Researcher: The target is a LytTR family DNA-binding domain-containing protein from Clostridium, with this sequence: MINCKVIDDNIVKIIEKLRVDENIITGVKNSKVHIIKPENVLYFESVDKRTFIYNKEEVYESNLRLYEIEDKFSAYHFFRASKSTIINISKISVINTVIGGRV

The starting nanobody, numbered sequentially, is: EVQLVESGGGLVQPGGSLRLSCAASGYTSSILLEGWYRQAPGKGREFVAAIKSSGSTYYADSVKGRFTISRDNSKNTVYLQMNSLRAEDTAVYYCAAFSVDKGFKVYWGQGTQVTVSS

Modeller: Every structure and binding effect here is a computed prediction, and none should be taken as an experimental result.

Researcher: What happens with Y to H at position 59, in the nanobody's CDR2, and K to H at position 105, in CDR3?

Modeller: The starting design has no reliable pose, so neither old residue has known partners. Predicted binding is essentially unchanged. The mutant's placement is just as uncertain, and the starting design remains the best design so far.

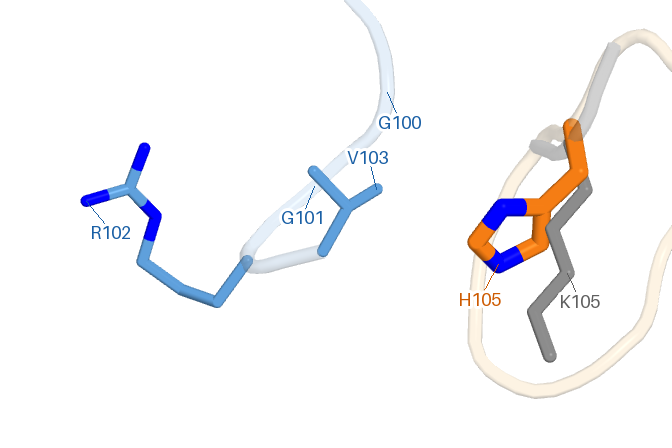
K to H at position 105 with target G100, G101, R102 and V103, showing the old side chain in gray, the new one in orange and the target in blue. These views use one predicted model apiece and draw its polar contacts as dashes; some don't hold up in repeat predictions, and the text doesn't count them.

Researcher: What about K to N at position 52 and Y to K at position 58, both in CDR2?

Modeller: Again there are no trustworthy contacts beforehand. This mutant is a much better predicted binder and becomes the best design so far. A defined pose appears: N52 rests against target F79 and A81 and hydrogen-bonds to the backbone of R80, while K58 lies against target F79 and I89. Both side chains can pair nonpolar contact with a polar tip, which may suit this strand and its neighbouring loop, though their contributions can't be separated.

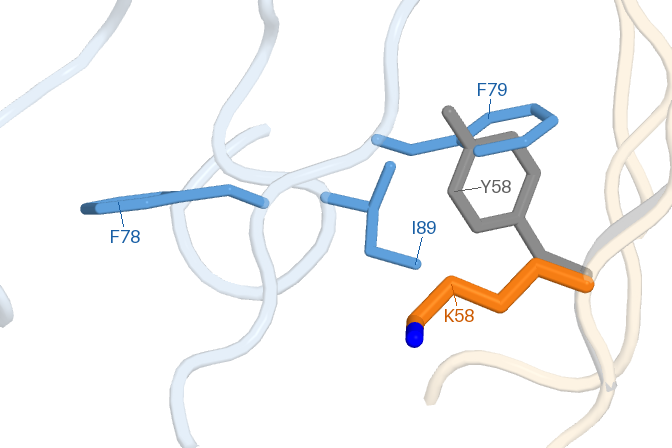
Y to K at position 58 with target F78, F79 and I89, the old binder laid onto the new pose.

Researcher: And in CDR1, L to N at position 32 with L to I at position 33?

Modeller: L32 touches target A81, and L33 sits against target F79, A81 and I87. The pair is predicted to strengthen binding, so both carry forward. N32 keeps its contact and adds a hydrogen bond to the target's A81 backbone, while I33 has the same partners as the leucine. Binder K58 also gains a bond to the target's Y76 backbone, though binder V106 loses target I95. The added hydrogen bonds may explain the gain.

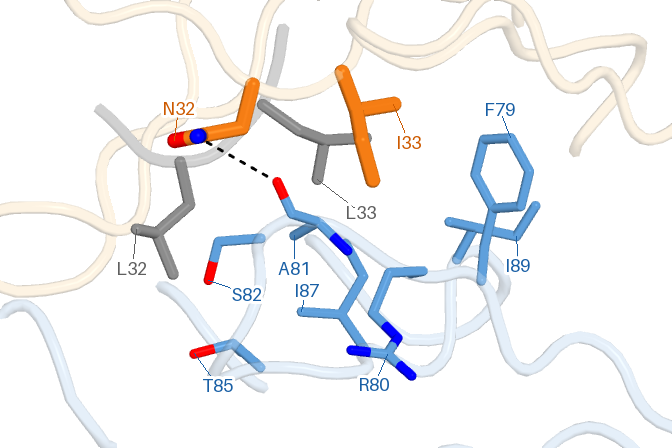
L to I at position 33 and L to N at position 32, with target F79, R80, A81 and I87.

Researcher: How does N to R at position 32 fare with A to I at position 50, in CDR2?

Modeller: N32 bonds to the target's A81 backbone, and A50 touches target F79. The result is a poorer predicted binder, and it is dropped. R32 finds no lasting partner. I50 reaches target I89 as well as F79, but the pose moves, and binder I33 loses target F79 and I87. The lost hydrogen bond, crowding at position 50, or both could be responsible.

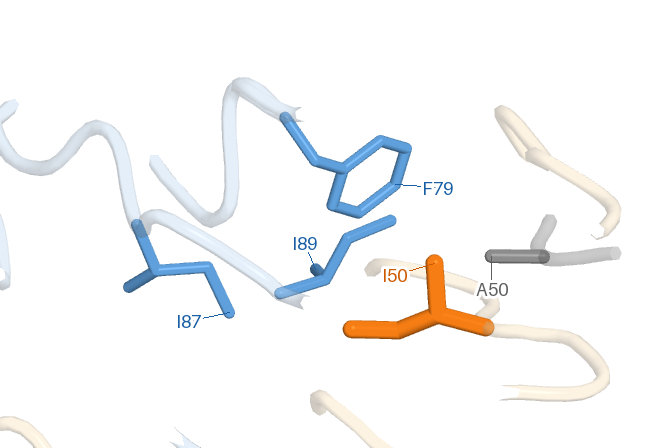
A to I at position 50, with target F79, I87 and I89.

Researcher: Suppose we take I to T at position 51, in CDR2, and F to T at position 104, in CDR3?

Modeller: I51 only grazes target F79, whereas F104 lies against target Y43, T85, I95 and I99. These substitutions are predicted to weaken binding and aren't kept. T51 stays peripheral, and T104 merely brushes target Y43 and N96. Threonine is probably too small and polar to replace the ring, and a new backbone hydrogen bond between binder V106 and target V98 evidently doesn't compensate.

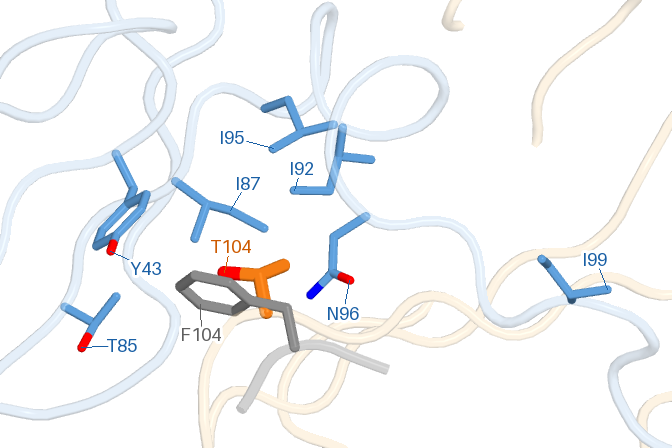
F to T at position 104, with target Y43, T85, I95, N96 and I99.

Researcher: What do N to F at position 32 and I to M at position 33 do?

Modeller: N32 supplies its bond at target A81, and I33 covers target F79, A81 and I87. Predicted binding is much weaker, so the best design so far stands. The mutant has no dependable pose to inspect. Phenylalanine can't make asparagine's side-chain hydrogen bond, and methionine is longer and more flexible than isoleucine, so either might unsettle CDR1.

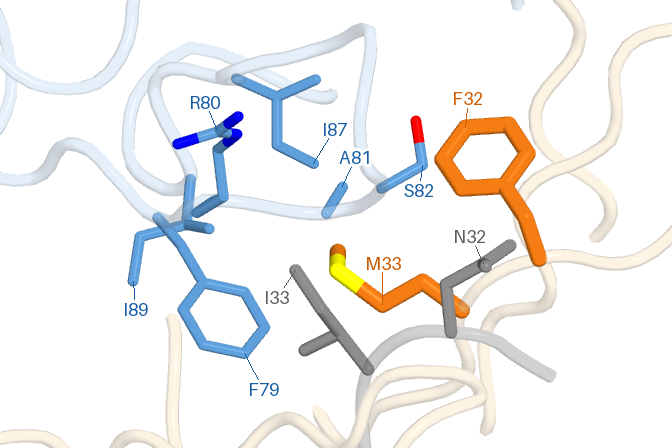
I to M at position 33 and N to F at position 32, with target F79, A81 and I87.

Researcher: How about A to L at position 50 with V to Y at position 106, in CDR3?

Modeller: A50 meets target F79, and V106 meets target I92 and N96. This one is a poorer predicted binder and is set aside. L50 adds target I89, but Y106 retains only target N96. Binder N32 loses its hydrogen bond, and framework Y37 loses both target I92 and its bond to the I89 backbone. The larger side chains may keep their neighbours from seating.

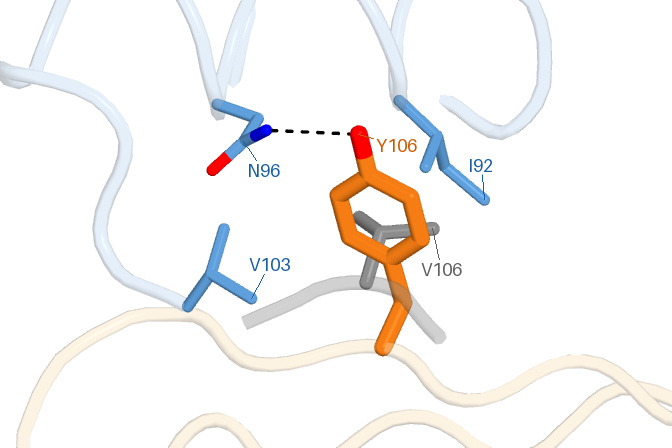
V to Y at position 106, with target I92, N96 and V103.

Researcher: In CDR2, what comes of S to V at position 56 and K to R at position 58?

Modeller: S56 touches target F79. K58 bonds to the backbone of target S74 and Y76 and runs along H77, F79 and I89. The changes are predicted to weaken binding, so neither stays. V56 still touches target F79. R58 bonds to the target backbone at Y76 and F78, giving up S74 and H77. Lysine's compact tip may fit this loop better, but the valine could also be at fault.

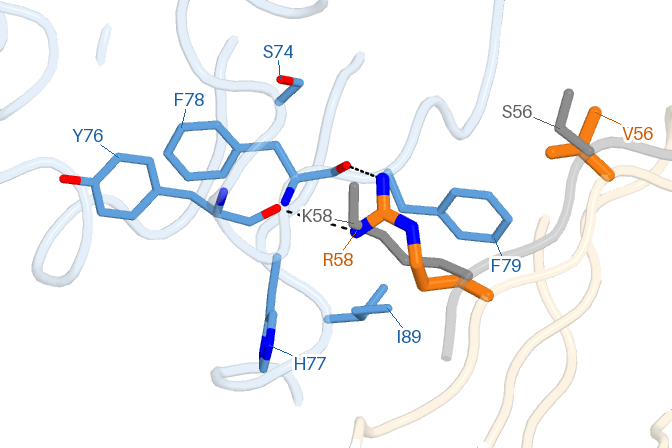
K to R at position 58 and S to V at position 56, with target S74, Y76, H77, F78 and F79.

Researcher: And E to M at position 34, in CDR1, with K to Y at position 58?

Modeller: E34 has no consistent target partner, while K58 has its bonds to the target's S74 and Y76 backbone. The mutant is a far poorer predicted binder and is discarded. M34 makes no regular contact either. Y58 still lies along target H77, F79 and I89 and bonds to H77, but both of lysine's backbone bonds disappear, which is the likeliest cost.

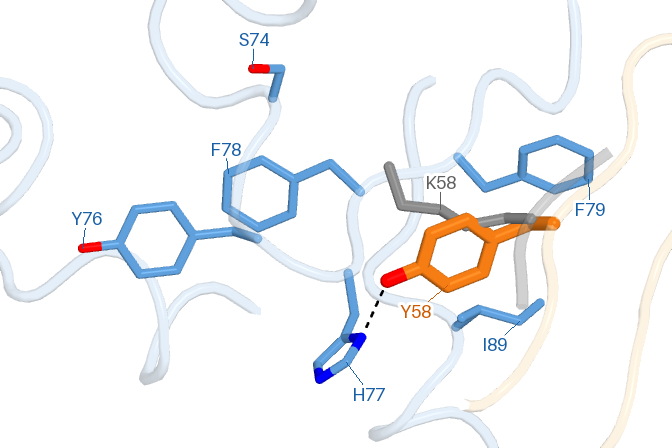
K to Y at position 58, with target S74, Y76, H77, F79 and I89.

Researcher: What is the effect of I to E at position 33 and F to L at position 104?

Modeller: Both old residues cover largely nonpolar surface: I33 on target F79, A81 and I87, and F104 on target Y43, T85, I95 and I99. The pair is predicted to weaken binding greatly and isn't retained. No reliable pose remains. Burying a charged glutamate in a hydrophobic patch would be costly, although losing the ring may contribute.

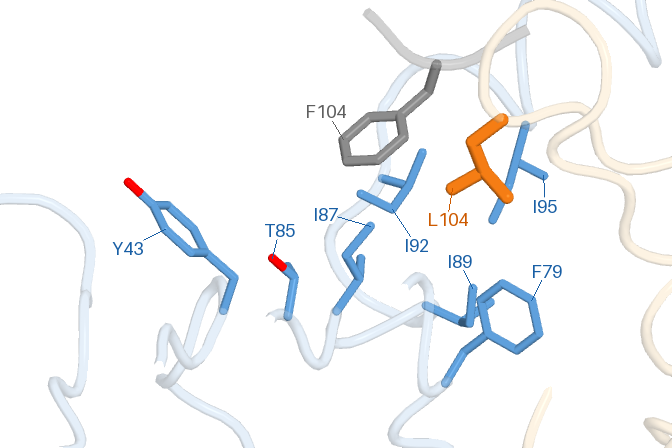
F to L at position 104, with target Y43, T85, I87 and I95.

Researcher: What if K to Y at position 58 comes with V to L at position 100, in CDR3?

Modeller: K58 holds the target loop at S74 and Y76, and V100 touches target A81 and T85. This is a much poorer predicted binder, leaving the best design so far unchanged. L100 keeps valine's partners, while Y58 lies on target H77, F79 and I89 without a hydrogen bond. Two large drops now share this tyrosine, suggesting that lysine's backbone bonds matter.

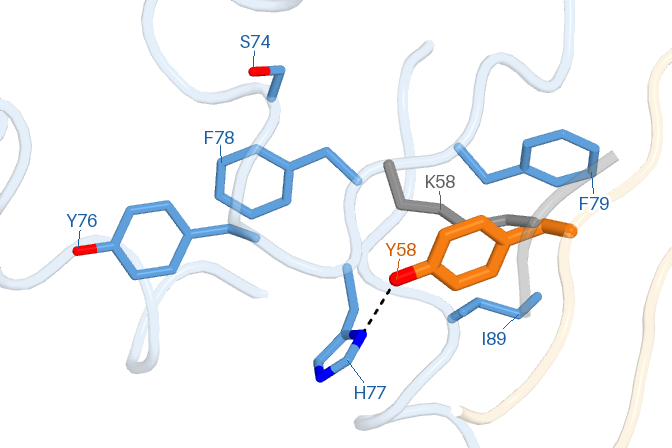
K to Y at position 58, with target S74, Y76, H77 and F79.

Researcher: How do I to L at position 33 and N to L at position 52 turn out?

Modeller: I33 spans target F79, A81 and I87, and N52 touches target F79 and bonds to the R80 backbone. Together they are predicted to weaken binding, and both are rejected. L52 keeps target F79 but can't make that bond. The nanobody shifts, leaving L33 on target F79 and I89, and binder K58 loses its bond to target Y76. N52 may help hold the alignment, as may isoleucine's shape.

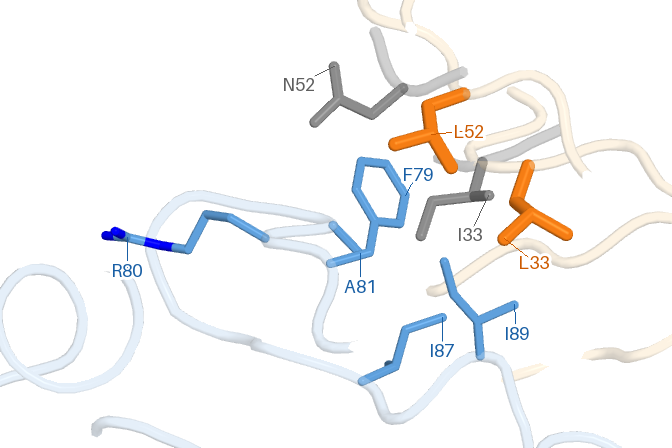
I to L at position 33 and N to L at position 52, with target F79, R80, A81, I87 and I89.

Researcher: What about N to F at position 32 with N to V at position 52?

Modeller: These asparagines bond to the backbone of adjacent target residues, A81 and R80 respectively. The mutant is a far poorer predicted binder and goes no further. Its placement becomes uncertain. Neither replacement has a polar side chain, so the target strand's backbone groups would plausibly be left without partners.

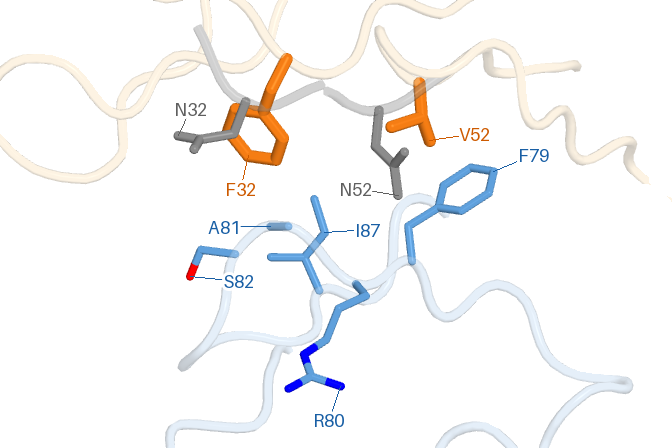
N to F at position 32 and N to V at position 52, with target F79, R80 and A81.

Researcher: And I to L at position 51 with F to L at position 98, in CDR3?

Modeller: I51 hardly reaches target F79, and F98 sits against target I87 and I92. This combination is predicted to strengthen binding and becomes the best design so far. L51 remains marginal, and L98 keeps only target I87. Meanwhile binder F104 gains target I87, and binder K58 gains target F78. A smaller residue at 98 may let its neighbours settle closer, but neither substitution is tested alone.

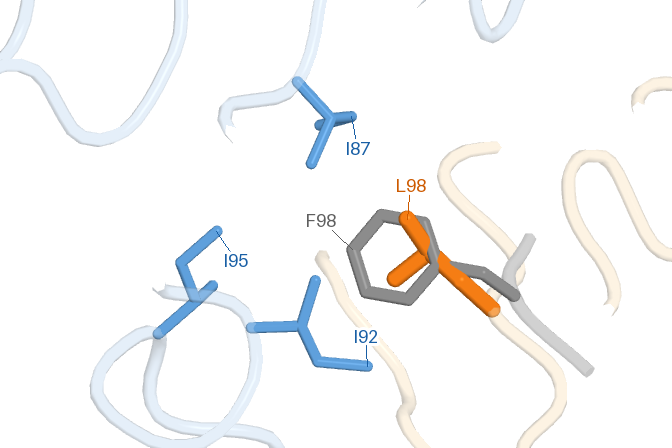
F to L at position 98, with target I87, I92 and I95.

Researcher: What follows from N to E at position 32 and V to F at position 100?

Modeller: Both old residues touch target A81, N32 with its hydrogen bond. The mutant is a poorer predicted binder and isn't adopted. E32 only skims target A81, and its carboxylate can't donate a hydrogen bond as an amide can. F100 reaches target I87, while binder L98 and F104 leave that residue for I92, and F104 also loses target Y43. The added ring may be displacing them.

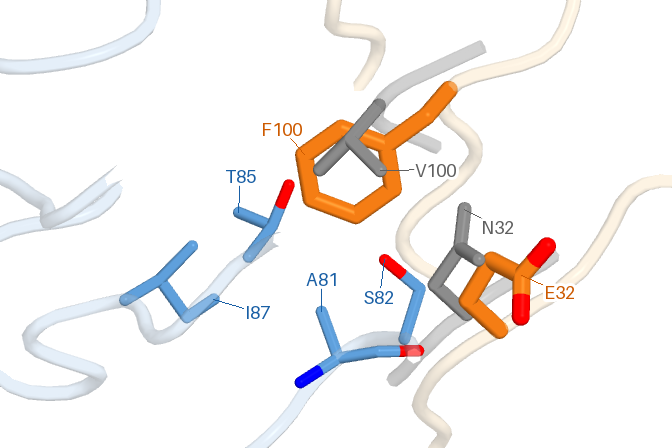
V to F at position 100 and N to E at position 32, with target A81, S82, T85 and I87.

Researcher: Within CDR3, how do L to Y at position 98 and F to L at position 104 fare?

Modeller: L98 touches target I87, and F104 touches target Y43, I87 and I95. The substitutions are predicted to weaken binding, so they are left behind. L104 keeps the same partners, and Y98 adds target I92 and I89, bonding to the latter's backbone. Yet binder I33 loses target I87, and binder K58 loses both backbone bonds. A bulky ring at 98 may gain local contacts at the expense of the wider fit.

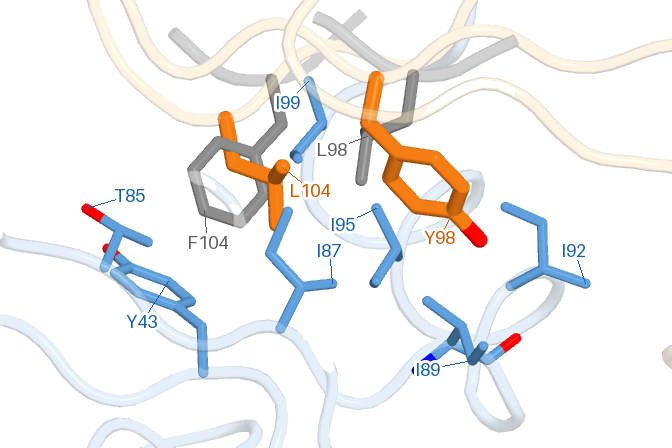
F to L at position 104 and L to Y at position 98, with target Y43, I87, I89, I92 and I95.

Researcher: What about I to A at position 33 and L to I at position 98?

Modeller: I33 now covers target F79, A81, I87 and I89, and L98 shares target I87. This is a poorer predicted binder, and the best design so far holds. A33 reaches only target A81, I98 trades target I87 for I92, and binder N32 loses its hydrogen bond. The hydrophobic centre is probably left underfilled.

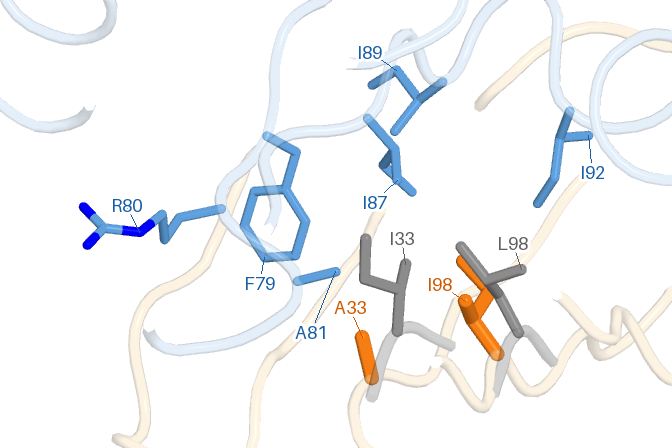
I to A at position 33 and L to I at position 98, with target F79, A81, I87, I89 and I92.

Researcher: Which design is best overall?

Modeller: The one that adds N32, I33, L51, N52, K58 and L98 to the starting nanobody. It is a far better predicted binder than the start, with a confidently modelled interface: EVQLVESGGGLVQPGGSLRLSCAASGYTSSINIEGWYRQAPGKGREFVAALNSSGSTKYADSVKGRFTISRDNSKNTVYLQMNSLRAEDTAVYYCAALSVDKGFKVYWGQGTQVTVSS

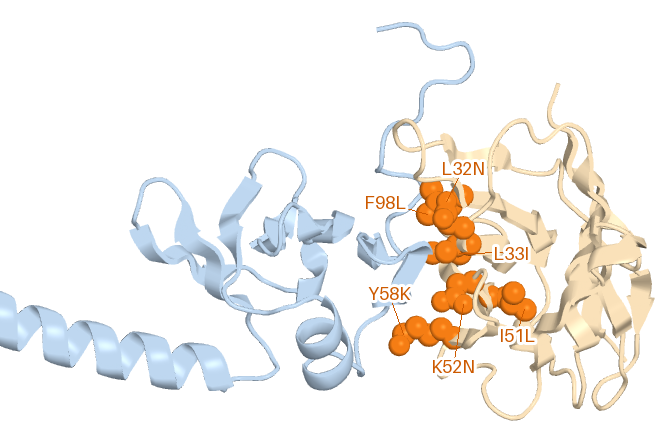
The whole final complex, with the target pale blue, the binder pale orange and side chains that differ from the start as orange spheres.

Researcher: So what does this target want from a binder?

Modeller: The predictions favor a closely fitted hydrophobic centre bordered by hydrogen bonds to the target's backbone. On the binder, that means isoleucine at 33 over target F79, A81, I87 and I89, leucine at 98 on target I87, and phenylalanine at 104 against target Y43, I87 and I95. At the border, they favor asparagines at 32 and 52 for target A81 and R80, and lysine at 58 for target S74 and Y76. Framework Y37, F47 and W108 add support around target H77, I89 and I92.

They disfavor replacing those three hydrogen-bonding residues, putting a charged or tiny side chain at 33, shrinking 104, and adding bulk at 50, 98, 100 or 106. Because the substitutions come in pairs, each single-position preference is an inference.